Substitutions in a nanobody designed against a phosphoesterase

The target is a phosphoesterase from the FCB group of bacteria, and the sequence used here may represent one domain of the protein.

Target sequence: MLIGVISDTHGLLDQKVEERFAGVDLILHGGDVGGRDILERLSGSAPVCAVRGNVDAGDRECSSLPESLLITVGGAHIYMTHIFTPCRDGIVGDDAHGARVVVFGHSHQQYLEDYDDVLYFNPASAGRKRFANPRSVGIMEVADGAVKARFLSLE

Starting nanobody sequence: QVQLVESGGGLVQAGGSLRLSCAASGFLIELVDVHWYRQAPGKEREWVAAIENIGDRTHYADSVKGRFTISRDNAKNTVYLQMNSLKPEDTAVYYCNVENEVLWNLPPDYWGQGTQVTVSS

The two are predicted to dock like this:
């Protein structure tokens, strides 16, 4: 199972995303979509699951997106929500709802850490370049509940 | 393009068996709840069976319990309805239906075209 992971598009879908997501079986959008057209174009590559981000609450067409999703695919439980604080050493984070993977966004910063058998994955922003933050998407490989993830640059 | 296609219907004698298939394309069937419904001529559509996307729990109408089995094969992106000990009252068009709460590009409620099952006495 090959999963494309994208977040914080803010109304811009970089033309490289289609190439990066070639051959994926599913796309997860971690929020701050910025318009229905983003989801329509992503749907040309694979089925899409999306959550609502901060900017989507005021968007007529994206306000109906759920705040969070919990799915099971390829034998792995995946929780997705836009704003999330990972658990890590010295930090009591948000509830992962029993997931093997938490996909999130918001910060526009890459995050990929496995802590206490939960993989925390923020693909950073796929939208317009902001400050020194990297522009990227993610790829997640899921097989029999085992998960691997990596970043793909849009730079 | 999203499709949901039923197959495996036909004519069978009472006491016989058929296996219906509901094949999905354009989405992952493991992400949705899948139902079988049936409609006999001149009657209302009635629910027959369901398989949940989480935990693969199965549910059956009383009229088919113990005779019908719903199952899912994620590798083939297909849900099956195994129908055993068929009776003339099982004669109907059988519809596959998906309930979707997670996929953006699929309606919340999506139907196949149906497949005819005819059970002769």
């Amino acid at each position: 199972m090959l999963i494309g992971v994208i977040s914080d598009t803010h109304g811009l879908l970089d033309q490289k995303v289609e190439e990066r997501f070639a051959g994926v079986d599913l796309i997860l959008h971690g929020g701050d979509v910025g318009g229905r057209d983003i989801l329509e174009r992503l749907s040309g590559s694979a089925p899409v699951c999306a959550v609502r981000g901060n900017v989507d609450a005021g968007d007529r067409e994206c306000s109906s997106l759920p705040e969070s999703l919990l799915i099971t695919v390829g034998g792995a439980h995946i929780y997705m929500t836009h704003i999330f604080t990972p658990c890590r050493d010295g930090i009591v984070g948000d509830d992962a709802h029993g997931a093997r993977v938490v996909v999130f966004g918001h910060s526009h910063q890459q995050y990929l850490e496995d802590y206490d058998d939960v993989l925390y994955f923020n693909p950073a922003s796929a939208g317009r370049k902001r400050f020194a933050n990297p522009r990227s998407v993610g790829i997640m490989e899921v097989a029999d509940g085992a998960v691997k993830a990596r970043f793909l640059s849009l730079e | 393009q999203v499709q949901l296609v039923e197959s495996g219907g036909g004519l069978v004698q009472a006491g016989g068996s058929l296996r219906l298939s509901c094949a999905a394309s354009g989405f992952l069937i493991e992400l949705v709840d899948v139902h079988w419904y049936r409609q006999a001529p001149g009657k209302e559509r009635e629910w027959v069976a369901a398989i949940e996307n989480i935990g693969d729990r199965t549910h059956y109408a009383d009229s088919v319990k113990g005779r019908f089995t719903i199952s899912r094969d994620n590798a083939k992106n297909t849900v099956y309805l195994q129908m055993n000990s068929l009776k003339p009252e099982d004669t109907a068009v059988y519809y596959c239906n998906v309930e979707n709460e997670v996929l953006w590009n699929l309606p919340p409620d999506y139907w196949g075209q149906g497949t005819q099952v005819t059970v002769s006495s």

The site on the target comprises strand residues M1, L26, V48, C49, A50, L69, I71, T72, V73 and H77, helix residues R36, L39, E40 and S43, and loop residues D25, P47, L65 and G74. Numbering is sequential along each chain and follows no antibody scheme. All structures and effects on binding described here are computed predictions, not laboratory measurements.

Every substitution is in the nanobody. Each mutant is made from and compared with the baseline, the best design up to that point, which is initially the starting sequence.

E30L, in CDR1, is predicted to bind worse than the baseline. The glutamate lies against target V73 and forms a hydrogen bond with the backbone of G74, whereas the leucine mutant cannot be placed reliably on the target. A purely hydrophobic side chain may be ill suited to this spot beside exposed backbone.

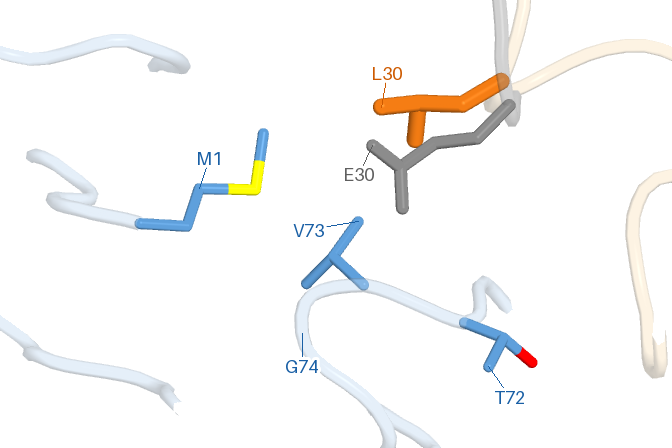
E30L near target M1, T72, V73 and G74, with the old side chain in gray, the new one in orange and target residues in blue. Each close-up shows one of several predicted models, with close polar atoms joined by dashes; only those that persist from model to model count as bonds in the text.

N105I, in CDR3, is expected to reduce affinity. The asparagine only grazes target S43 and V48, and with isoleucine the modelled binding mode becomes uncertain. Such light contacts explain little, although a bulky nonpolar group may fit poorly beside the serine.

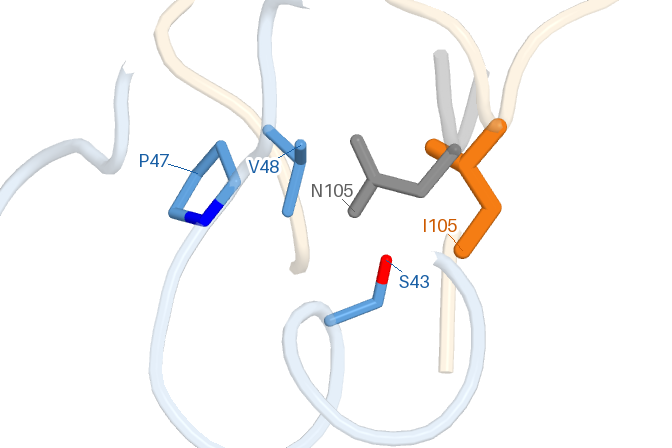
N105I near target S43, P47 and V48.

L31Y, in CDR1, scores far below the baseline. The leucine nestles against target L26 and I71, and the tyrosine mutant yields no dependable complex. This aliphatic patch probably lacks room for a rigid ring with a polar tip.

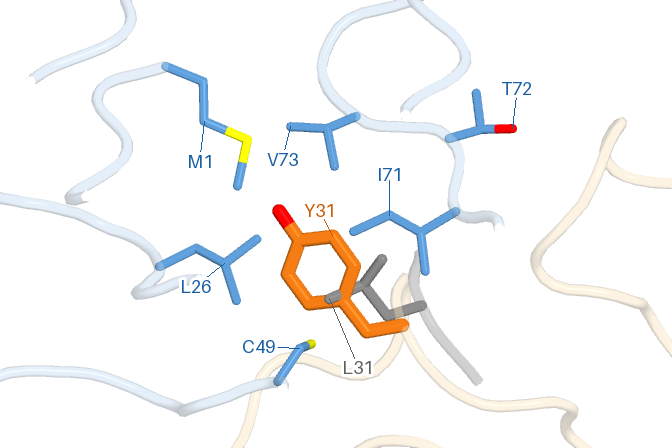
L31Y near target L26, I71 and V73.

L103Y, in CDR3, is predicted to be harmless, with no clear benefit. The leucine skims target L26, P47, V48 and C49, while tyrosine settles more firmly on P47 and C49. However, nanobody E30 loses its contacts with V73 and G74, and nanobody W104 loses its backbone hydrogen bond to V48. These losses may offset the better packing, and the baseline stands.

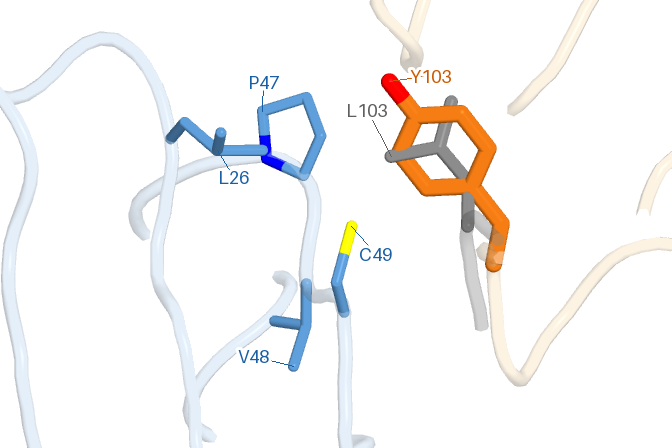
L103Y near target L26, P47, V48 and C49.

W104N, in CDR3, is predicted to bind much more weakly. The tryptophan spreads across target R36, L39, E40 and V48, and its backbone forms a hydrogen bond with that of V48. With asparagine, the model finds no convincing placement. A small amide presumably cannot replace the broad ring surface that bridges helix and strand.

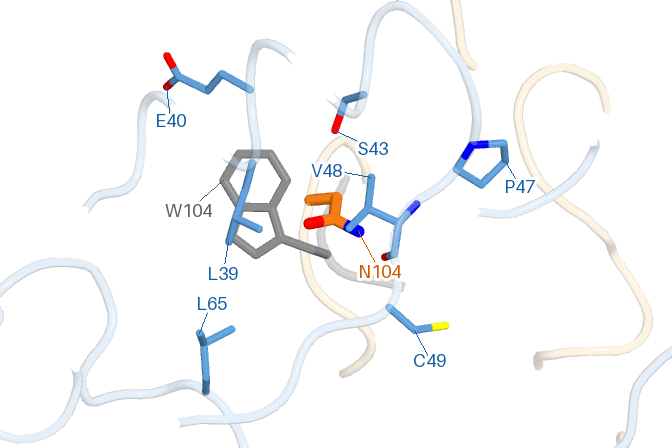
W104N laid onto the earlier design's pose, near target L39, E40, S43 and V48.

N105T scores level with the baseline. Threonine turns the light touch on target S43 and V48 into closer packing, and nanobody L103 gains firmer contact with C49. Taken with N105I, this suggests that the position tolerates small polar residues but gains little from extra packing. The substitution is not kept.

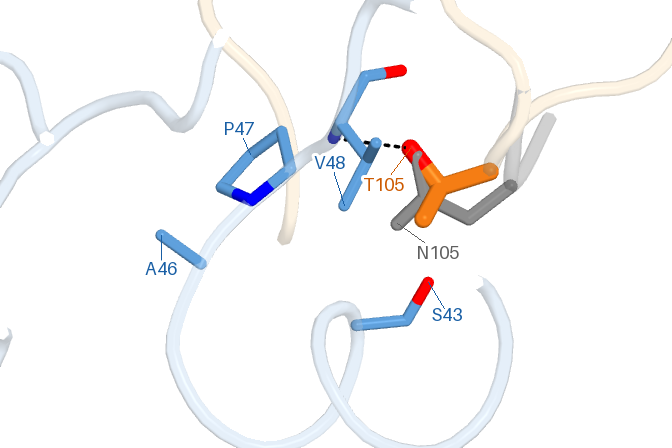
N105T near target S43, A46, P47 and V48.

L28Y, in CDR1, is predicted to be harmful. The leucine rests on target M1, and the position of the tyrosine mutant is poorly defined. A compact aliphatic side chain may match the methionine better than a larger phenol does.

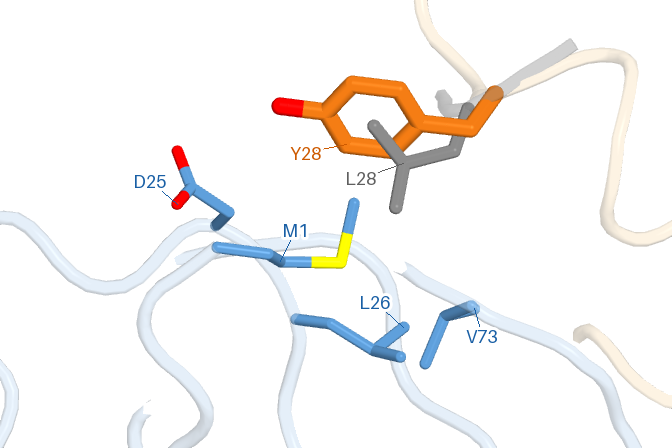
L28Y near target M1, D25, L26 and V73.

V102I, in CDR3, is predicted to bind worse. The valine sits among target C49, L69 and I71, and isoleucine leaves the model without a trustworthy arrangement. Because only one methylene group is added, the likely reason is an already snug fit.

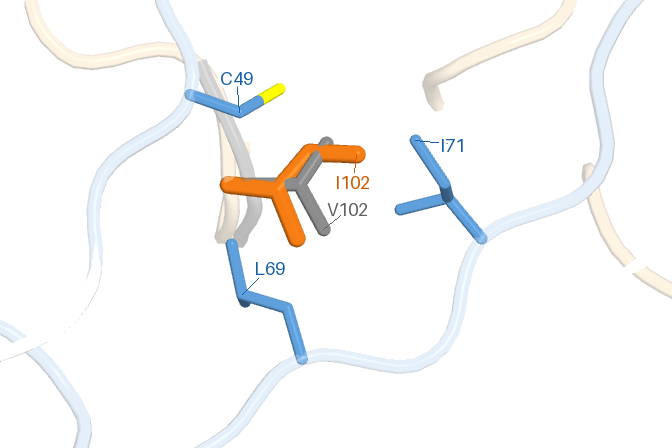
V102I near target C49, L69 and I71.

L103F is expected to enhance affinity. Phenylalanine replaces the glancing contacts of leucine with packing against target P47 and C49, and nanobody L28 now reaches P47 as well. Aromatic rings often stack well on proline. As with tyrosine, nanobody E30 loses its hold on V73 and G74, but here the W104 backbone bond survives, which may explain why the ring without a hydroxyl fares better. This mutant becomes the baseline.

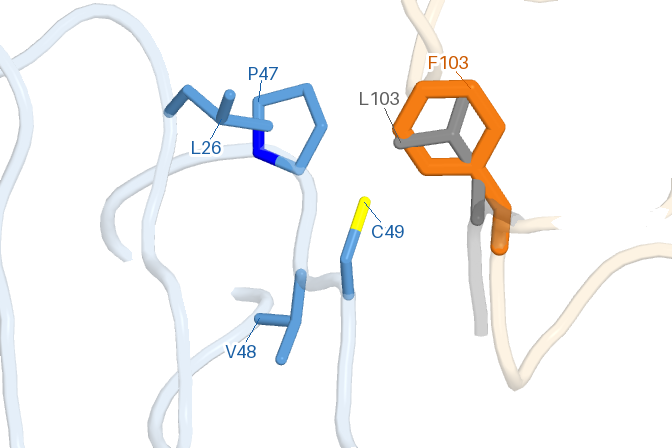
L103F near target L26, P47, V48 and C49.

E101Q with F103L, both in CDR3, scores below the new baseline. Residue 101 just brushes target L69 in either form, while the restored leucine keeps P47 but loses its packing against C49. Nanobody E30 regains its V73 and G74 contacts and N105 closes on S43, but L28 leaves P47 and W104 loses a hydrogen bond to S43. Removal of the ring is a plausible cause, given the preceding result, though the effect of E101Q is not separately known.

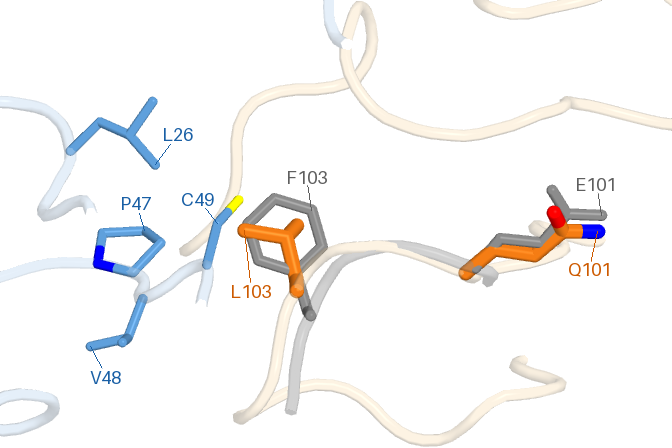
F103L and E101Q, with target L26, P47, V48 and C49.

V102R with F103R is predicted to bind far worse. The original pair covers target P47, C49, L69 and I71, and the double mutant has no well-defined binding mode. Two long, charged side chains are probably costly to bury on this nonpolar surface, but their shares of the loss cannot be separated.

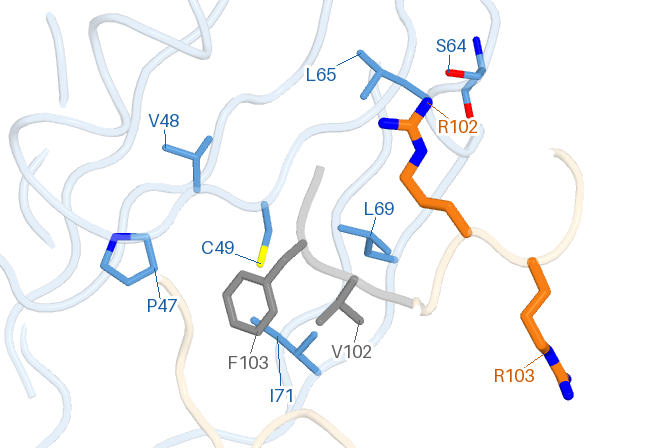
V102R and F103R laid onto the earlier design's pose, near target P47, C49, L69 and I71.

E30S leaves predicted binding essentially unchanged and is not kept. In this baseline the glutamate has only slight contact with target M1 and V73, and serine makes no persistent contact. The acid thus appears dispensable once F103 is present. The earlier loss with leucine may reflect either a preference for polar residues or the different background.

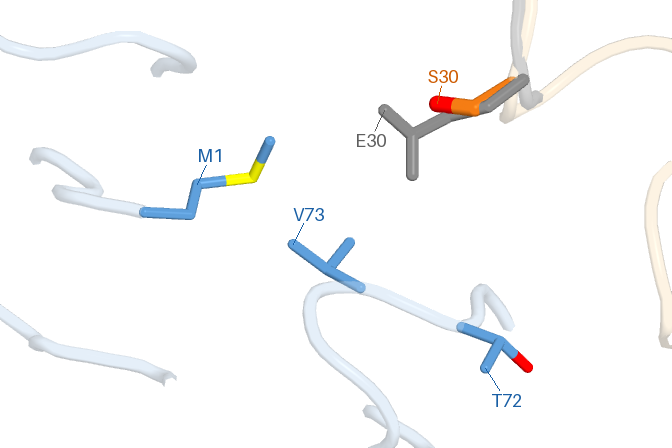
E30S near target M1, T72 and V73.

E99K, in CDR3, is predicted to be helpful and is carried forward. Neither residue touches the target consistently, so contacts do not explain the gain. The target has more acidic than basic residues, and the charge reversal might improve long-range attraction or alter the shape of the loop.

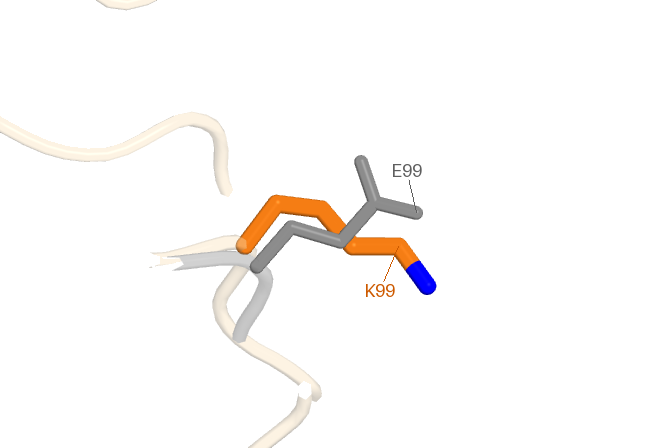
E99K, with no target residue close enough to be drawn.

I54V in CDR2, together with E101K in CDR3, is predicted to bind far more tightly, and both enter the baseline. Isoleucine 54 lightly touches target T72, and valine lightly touches both T72 and H77. Residue 101 remains at the fringe of L69, while nanobody L31 adds packing against V73. These small shifts hardly account for so large a gain. A second acid-to-lysine change may again improve the electrostatics, but neither substitution is tested alone.

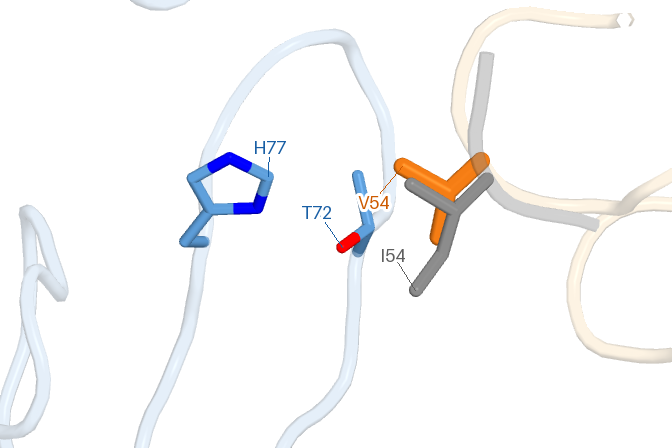
I54V near target T72 and H77.

F27I, in CDR1, scores far below this baseline. The phenylalanine makes only marginal contact with target P47, and isoleucine makes none that lasts, although nanobody E30 recovers its hydrogen bond to G74. The contacts do not explain the size of the loss. The ring may instead support the CDR1 conformation that presents L28 and L31.

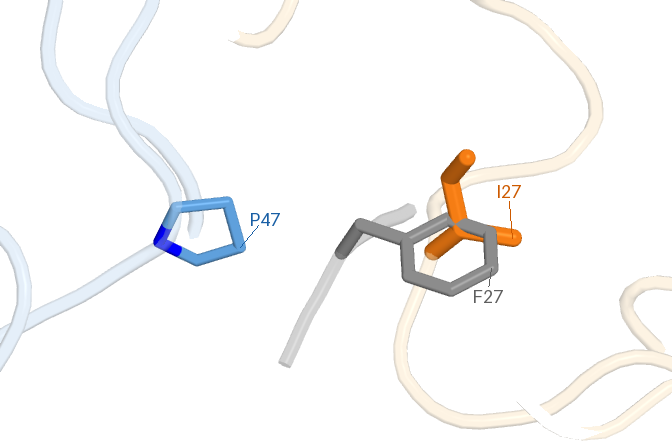
F27I near target P47.

The best design overall carries I54V, E99K, E101K and L103F. It scores far above the starting nanobody, and its interface is predicted with confidence.

Final nanobody sequence: QVQLVESGGGLVQAGGSLRLSCAASGFLIELVDVHWYRQAPGKEREWVAAIENVGDRTHYADSVKGRFTISRDNAKNTVYLQMNSLKPEDTAVYYCNVKNKVFWNLPPDYWGQGTQVTVSS

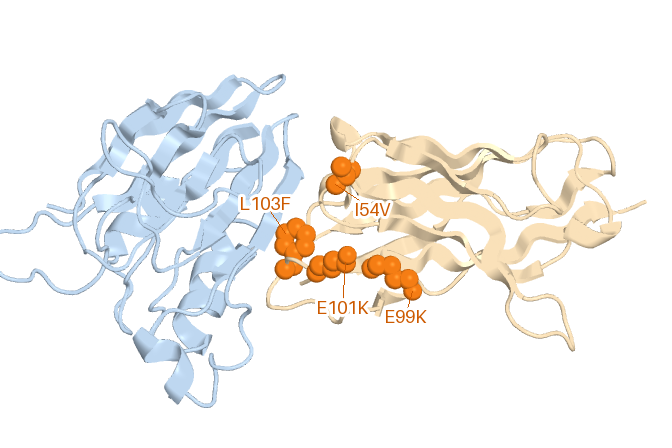
The final complex, with the target in pale blue, the nanobody in pale orange and side chains that differ from the start as orange spheres.

The predictions favor a binder that covers this target's nonpolar surface with closely fitted side chains. In CDR1, leucine at 28 meets target M1, L26 and P47, and leucine at 31 meets L26, I71 and V73. In CDR3, a small valine at 102 fits against C49 and L69, and phenylalanine at 103 covers P47 and C49. Tryptophan at 104 spans R36, L39, E40 and V48, with hydrogen bonds to S43 and the V48 backbone.

Around this core, the predictions favor phenylalanine at 27, polar residues at 30 and 105, lysine at 99, and the pairing of V54 with K101. They disfavor tyrosine at 28 or 31, extra bulk at 102, arginines at 102 and 103 together, large aliphatic residues at 30 or 105, and loss of the ring at 27 or 104.